# Designing an antibody Fv against a Streptomyces galactose oxidase early set domain

The target comes from a galactose oxidase early set domain-containing protein of an unclassified Streptomyces, and may be just one domain of it. The site spans several strands, their neighboring loops and a short helical stretch.

Target sequence: MSGVPRAAQRYASTFQVATTTPGRVSKAVLVAPITSTHSVDTSQRRLELPIASRSGNNLVLRTPQSAKDAPPGFYMVFLLDDKGVPSTAQWVQLSPGA

Starting Fv: VH: QVQLQESGPGLVAPSQSLSITCTVSGFSLSNDIVNWVRQPPGKGLEWLGMIFWNGSTYYNSALKSRLSISKDNSKSQVFLKMNSLHTDDTARYYCARLYQFIMTYWGQGTTVTVSS VL: DIVLTQSPASLSASVGETVTITCRASGNVDFLLAWYQQKQGKSPQLLVYYYSKLKDGVPSRFSGSGSGTQYSLKINSLQPDDFGSYYCQHFLAGYTFGGGTKLEIK

HC and LC mark the binder's heavy and light chains, each numbered sequentially; residues without a prefix belong to the target. At the start, HC gathers around F74 and W91, while LC covers F78 and reaches across to T42, R45 and R46. Each design mutates the baseline, meaning the best design so far. All structures and binding effects here come from computation, with no measurement behind them.

## 1. HC N31I, LC V29I/A93G

In the first loop of each chain, HC N31 grazes V4 and LC V29 grazes T42. LC A93, in CDR-L3, makes a backbone hydrogen bond with A32 and rests against T35 and R45.

The design ranks better and becomes the baseline. HC I31 lies against P5, while LC I29 has no lasting contact. LC G93 pairs with the T35 backbone, and LC L92 gains a backbone hydrogen bond to R45. Glycine may let the loop settle closer, and isoleucine suits a nonpolar partner, but their contributions cannot be separated.

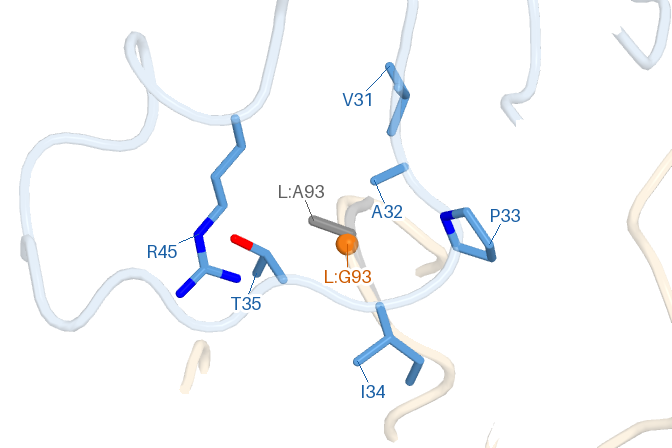
LC A93G near A32, T35 and R45, with the old side chain gray, the new one orange and target residues blue. Throughout, dashed lines are the polar contacts of just the one model drawn; the description keeps to bonds found in a majority of the models.

## 2. HC L98D/Q100P

Both mutations fall in CDR-H3, where HC L98 leans on W91 and HC Q100 has no stable partner.

Computed binding goes up, and the pair joins the baseline. HC D98 hydrogen-bonds to W91, and HC P100 sits against A89, Q90 and W91. The pose shifts: HC M50 moves from P33 to W91, LC Y50 hydrogen-bonds to the A89 backbone, and HC W47 leaves I34. Aspartate can accept a bond from the indole NH and proline stiffens the loop, so either or both could help.

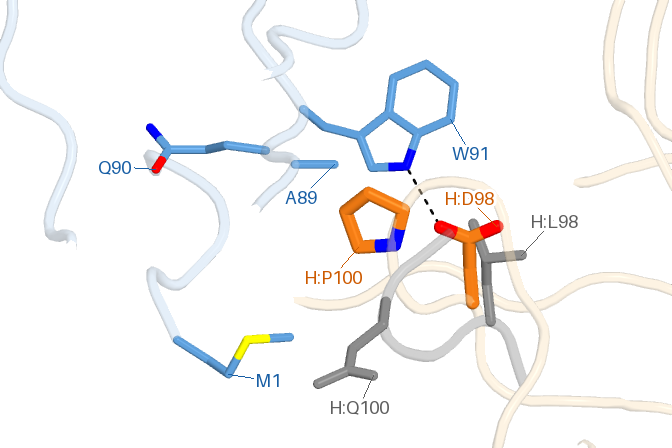
HC L98D/Q100P beside A89, Q90 and W91.

## 3. LC D30N/L92P

LC D30 in CDR-L1 forms a salt bridge with R46, and LC L92 in CDR-L3 lies along R45.

Predicted binding is much weaker, so the baseline stays. No reliable pose emerges. Asparagine lacks the charge for a salt bridge, and proline constrains the backbone near R45; either could be responsible.

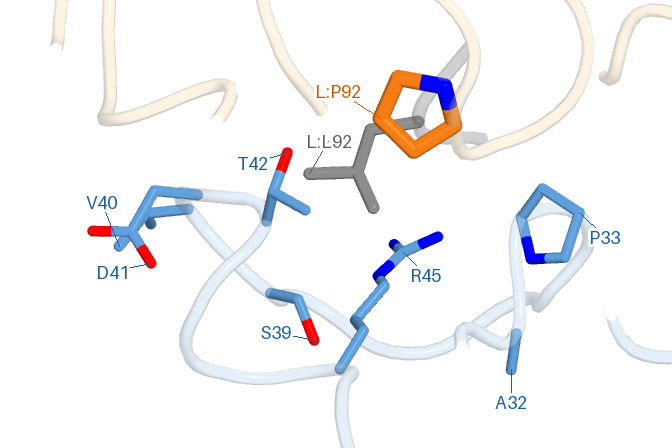
LC L92P overlaid on the baseline pose, near T42 and R45.

## 4. LC D30S

Here the salt-bridge partner of R46, LC D30, changes alone.

This design ranks far worse and is dropped. Its position on the target is uncertain. Both neutral replacements accompany a steep decline, which suggests that the negative charge facing R46 matters.

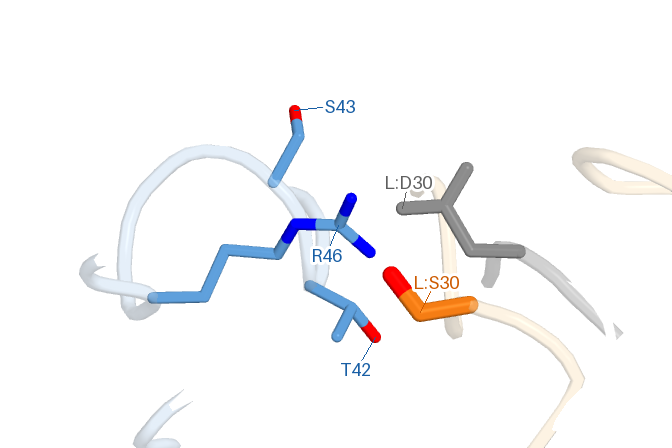
LC D30S near T42, S43 and R46, overlaid on the baseline pose.

## 5. LC Y95M

LC Y95, in CDR-L3, only brushes M76 and W91.

Computed binding goes down sharply, leaving the baseline unchanged. LC M95 just reaches I34, HC F101 trades F78 for I34 and W91, and HC I31 loses a contact with R6. The tyrosine ring may brace the surrounding loops in a way that flexible methionine cannot.

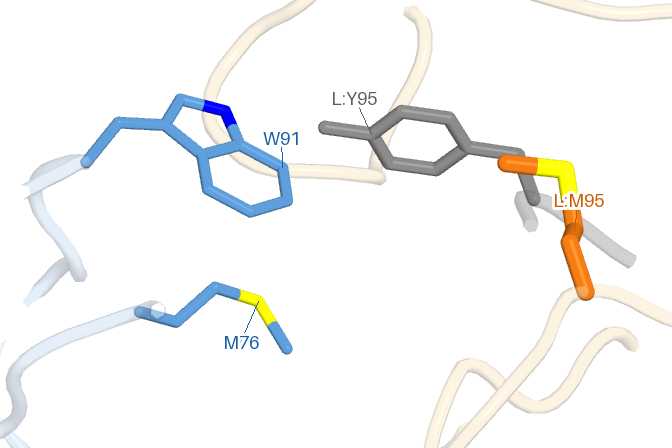
LC Y95M with M76 and W91.

## 6. HC N54K

HC N54 sits in CDR-H2, against the ring of F74.

With lysine here, predicted binding is far weaker, and the mutation is discarded. No dependable pose is found. A long, positive side chain may fit poorly beside F74 or be repelled by nearby R6.

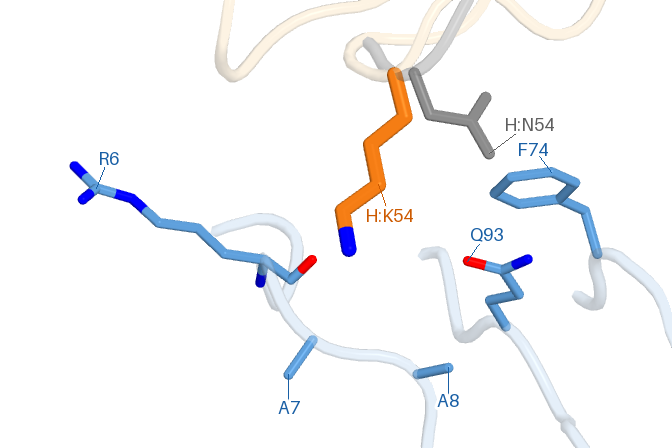
HC N54K overlaid on the baseline pose, near R6, F74 and Q93.

## 7. HC Y58N

Also in CDR-H2, HC Y58 covers I34 and hydrogen-bonds to its backbone.

The mutant ranks much worse and is not kept. It cannot be placed with confidence. Asparagine is probably too short to reproduce the bond, and it offers isoleucine little nonpolar surface.

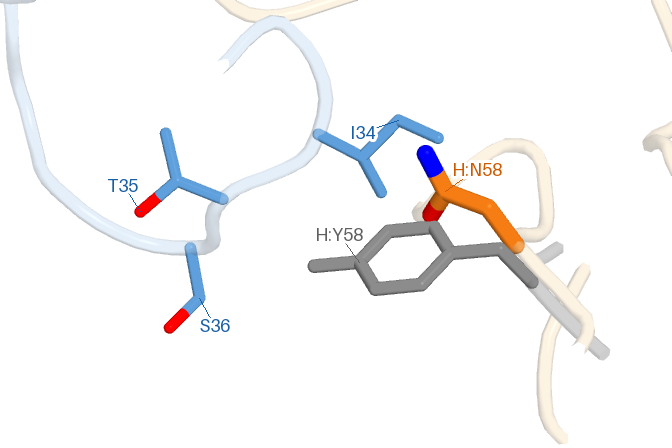
HC Y58N next to I34, T35 and S36, overlaid on the baseline pose.

## 8. LC G27Y/Y51D

LC G27 in CDR-L1 skims V40, while LC Y51 in CDR-L2 rests on V85.

Computed binding goes down a long way, and neither mutation is retained. The pose shifts, with LC Y27 against T42 and LC D51 out of steady contact. LC F31 also leaves G84 and V85 for F78. Uncovering nonpolar V85 is a plausible cost, though the added bulk at LC position 27 may share the blame.

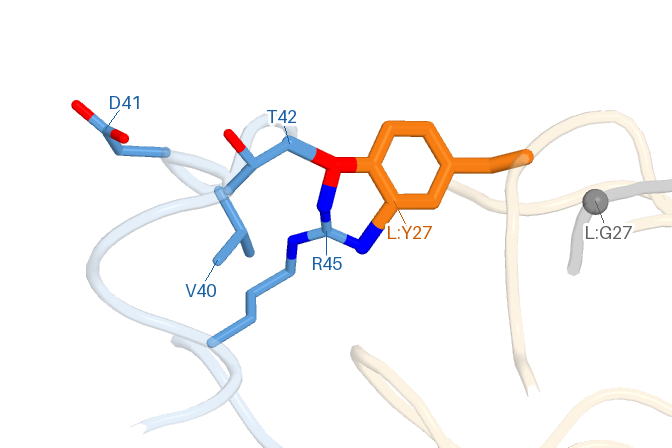
LC G27Y beside V40, T42 and R45.

## 9. HC P100W

HC P100 holds CDR-H3 against the strand carrying A89, Q90 and W91.

Predicted binding is much weaker with tryptophan, so proline stays. HC W100 touches M1, A89 and Q90, while HC F101 moves onto the strand. LC Y50 loses T88 and its hydrogen bond to A89, and LC L92 loses its packing against R45. The large ring seems to rearrange the loop at the expense of LC contacts.

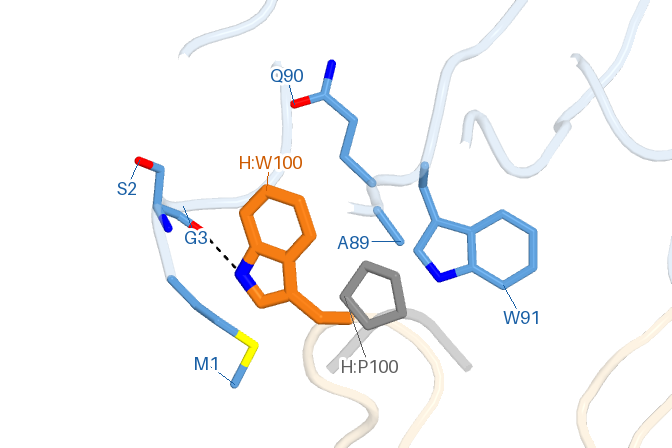
HC P100W among M1, A89, Q90 and W91.

## 10. LC K53S

LC K53, in CDR-L2, makes only glancing contact with S87.

The design nevertheless ranks far worse and is set aside. It has no trustworthy pose, and so light a contact does not explain the size of the drop.

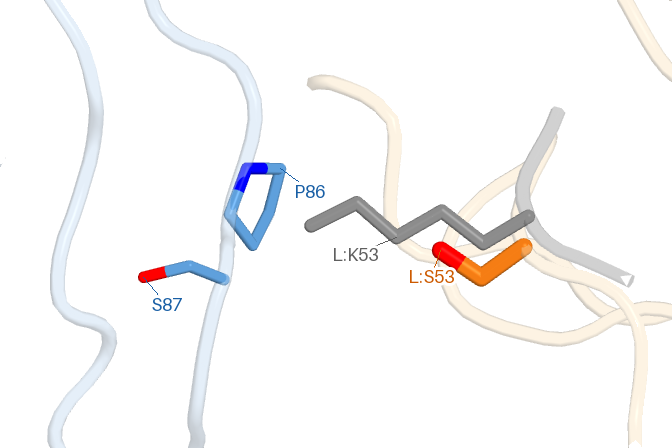
LC K53S overlaid on the baseline pose, by P86 and S87.

## 11. HC N54D/Y99W/P100Y

HC N54 touches F74, HC Y99 has no steady partner, and HC P100 spans A89 to W91.

Computed binding goes down steeply, and the baseline holds. In a shifted pose, HC D54 still meets F74, HC W99 remains unengaged, and HC Y100 keeps only Q90. LC L32 and LC Y50 both lose P86. Replacing proline could account for this, as in design 9, but the other mutations are not tested alone.

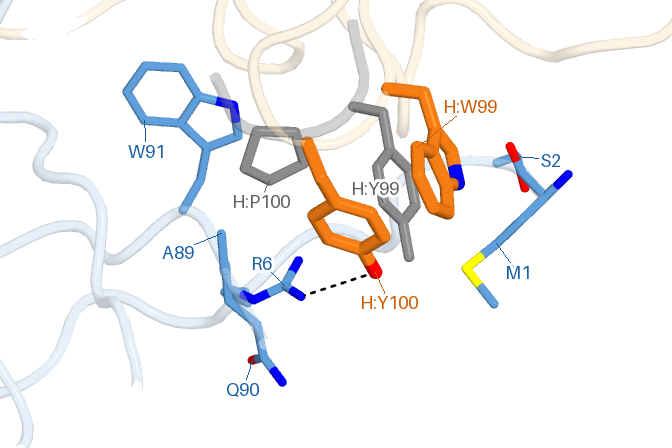
HC Y99W/P100Y near R6, A89, Q90 and W91.

## 12. HC P100L

Leucine, an aliphatic residue, replaces the proline lying against A89, Q90 and W91.

It ranks much worse and is not carried forward. HC L100 hardly reaches A89, and HC F101 again takes over the strand. HC D98 loses its hydrogen bond to W91, and LC Y50 leaves S87 and T88. Nonpolar character alone appears insufficient, which points to the backbone shape that proline imposes.

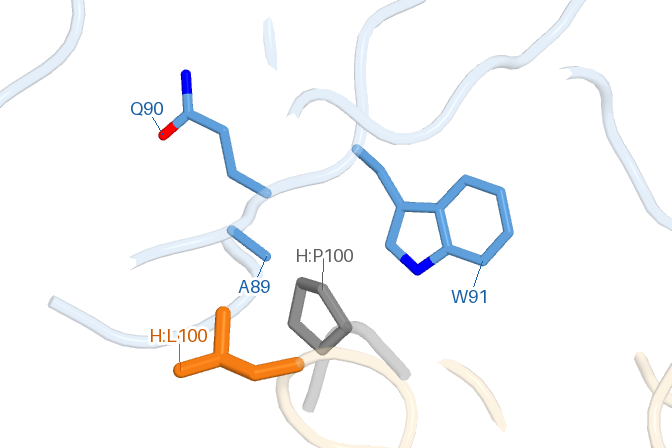
HC P100L facing A89, Q90 and W91.

## 13. HC P100V, LC I29Q

Valine, close to proline in size, takes the HC P100 position against A89 to W91. LC I29, which at most brushes T42, becomes glutamine.

Predicted binding is far weaker, and both mutations are dropped. The pose is unresolved. Valine lacks proline's backbone constraint, but polar glutamine could also unsettle CDR-L1.

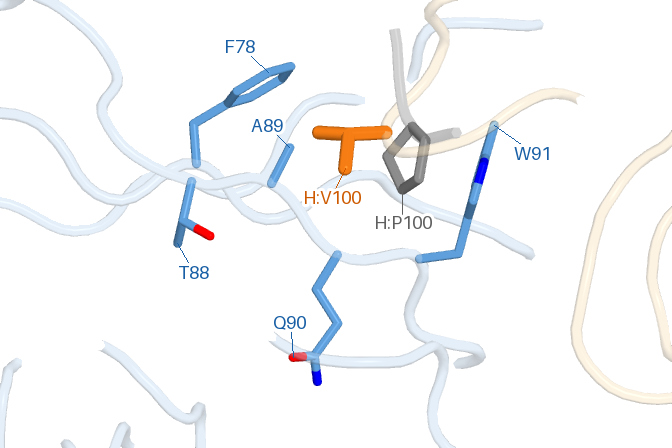
HC P100V overlaid on the baseline pose, near A89, Q90 and W91.

## 14. HC I33D

HC I33, in CDR-H1, presses against W91.

Computed binding goes down heavily, so isoleucine remains. The Fv adopts a different pose, in which HC D33 forms a salt bridge with R46. A charge is probably unwelcome against the face of W91, and the new bridge does not appear to repay the loss of the original arrangement.

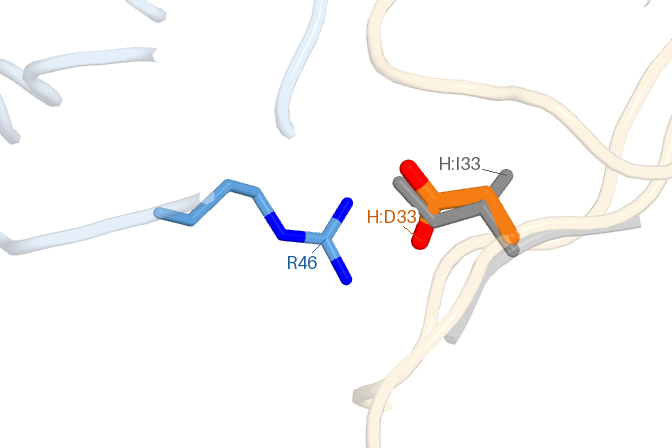
HC I33D and R46, with the old binder laid onto the new pose.

## 15. HC F101G

HC F101, in CDR-H3, lays its ring against M76 and F78.

Predicted binding is stronger, and this becomes the baseline. HC G101 only skims M76 and W91, but HC W47 regains I34, and HC Y58 regains P33 and hydrogen-bonds to the F74 backbone. LC L32 gives up P86, and LC Y50 gives up S87 and T88. Removing the ring may let HC seat more closely, or glycine may ease the turn after proline.

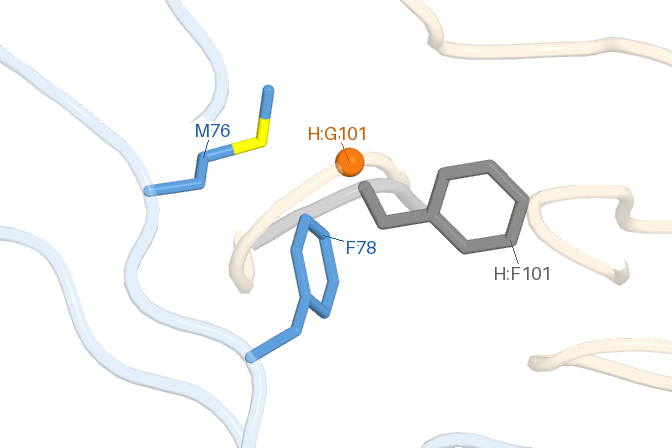
HC F101G beside M76 and F78.

## 16. HC P100H

With glycine as its neighbor, HC P100 now touches M76 as well as A89, Q90 and W91.

Histidine ranks far worse and is not adopted. No convincing pose results. Proline's compact, rigid ring seems to matter even after the adjacent phenylalanine is gone.

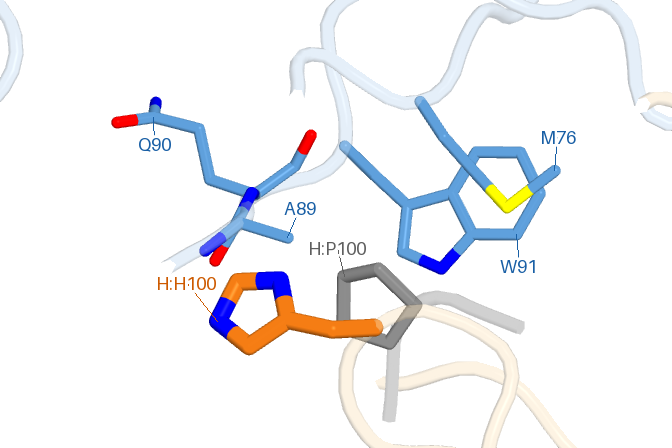
HC P100H overlaid on the baseline pose, near M76, A89, Q90 and W91.

## The final design

Design 15 is the best overall, carrying HC N31I/L98D/Q100P/F101G and LC V29I/A93G. It ranks far better than the start, and its interface is predicted with confidence.

Final Fv: VH: QVQLQESGPGLVAPSQSLSITCTVSGFSLSIDIVNWVRQPPGKGLEWLGMIFWNGSTYYNSALKSRLSISKDNSKSQVFLKMNSLHTDDTARYYCARDYPGIMTYWGQGTTVTVSS VL: DIVLTQSPASLSASVGETVTITCRASGNIDFLLAWYQQKQGKSPQLLVYYYSKLKDGVPSRFSGSGSGTQYSLKINSLQPDDFGSYYCQHFLGGYTFGGGTKLEIK

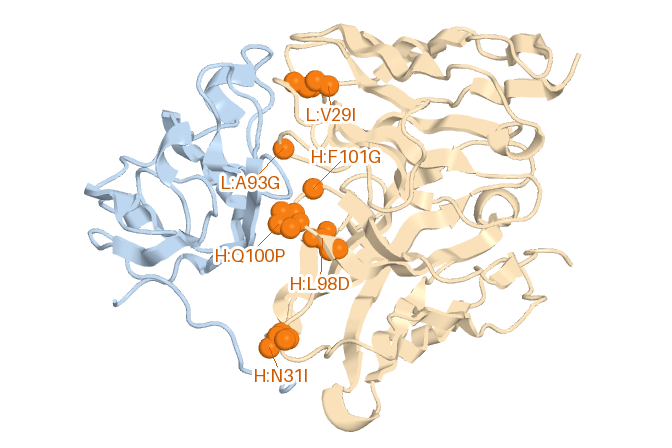
The final complex, with the target pale blue, the binder pale orange and side chains that differ from the start as orange spheres.

## What this target wants

Around W91, the predictions favor nonpolar cover from HC I33, M50, F52 and W53, with HC D98 as a hydrogen-bond partner. They favor proline at HC 100 against the A89 to W91 strand, followed by glycine. Near F74 and I34, they favor a small side chain such as asparagine at HC 54 and tyrosine at HC 58.

On the LC side, they favor a negative charge at LC 30 for R46, and aromatic residues over F78 (LC Y50 and F91) and V85 (LC F31 and Y51). LC L92, G93 and G94 supply backbone hydrogen bonds to R45, T35 and P33. HC I31, LC I29 and LC G93 are supported only as a group.

The predictions argue against replacing HC P100, neutralizing LC D30, shortening HC Y58, or placing aspartate at HC 33 or lysine at HC 54. They also favor keeping LC Y95 and LC K53, however little these seem to touch the target.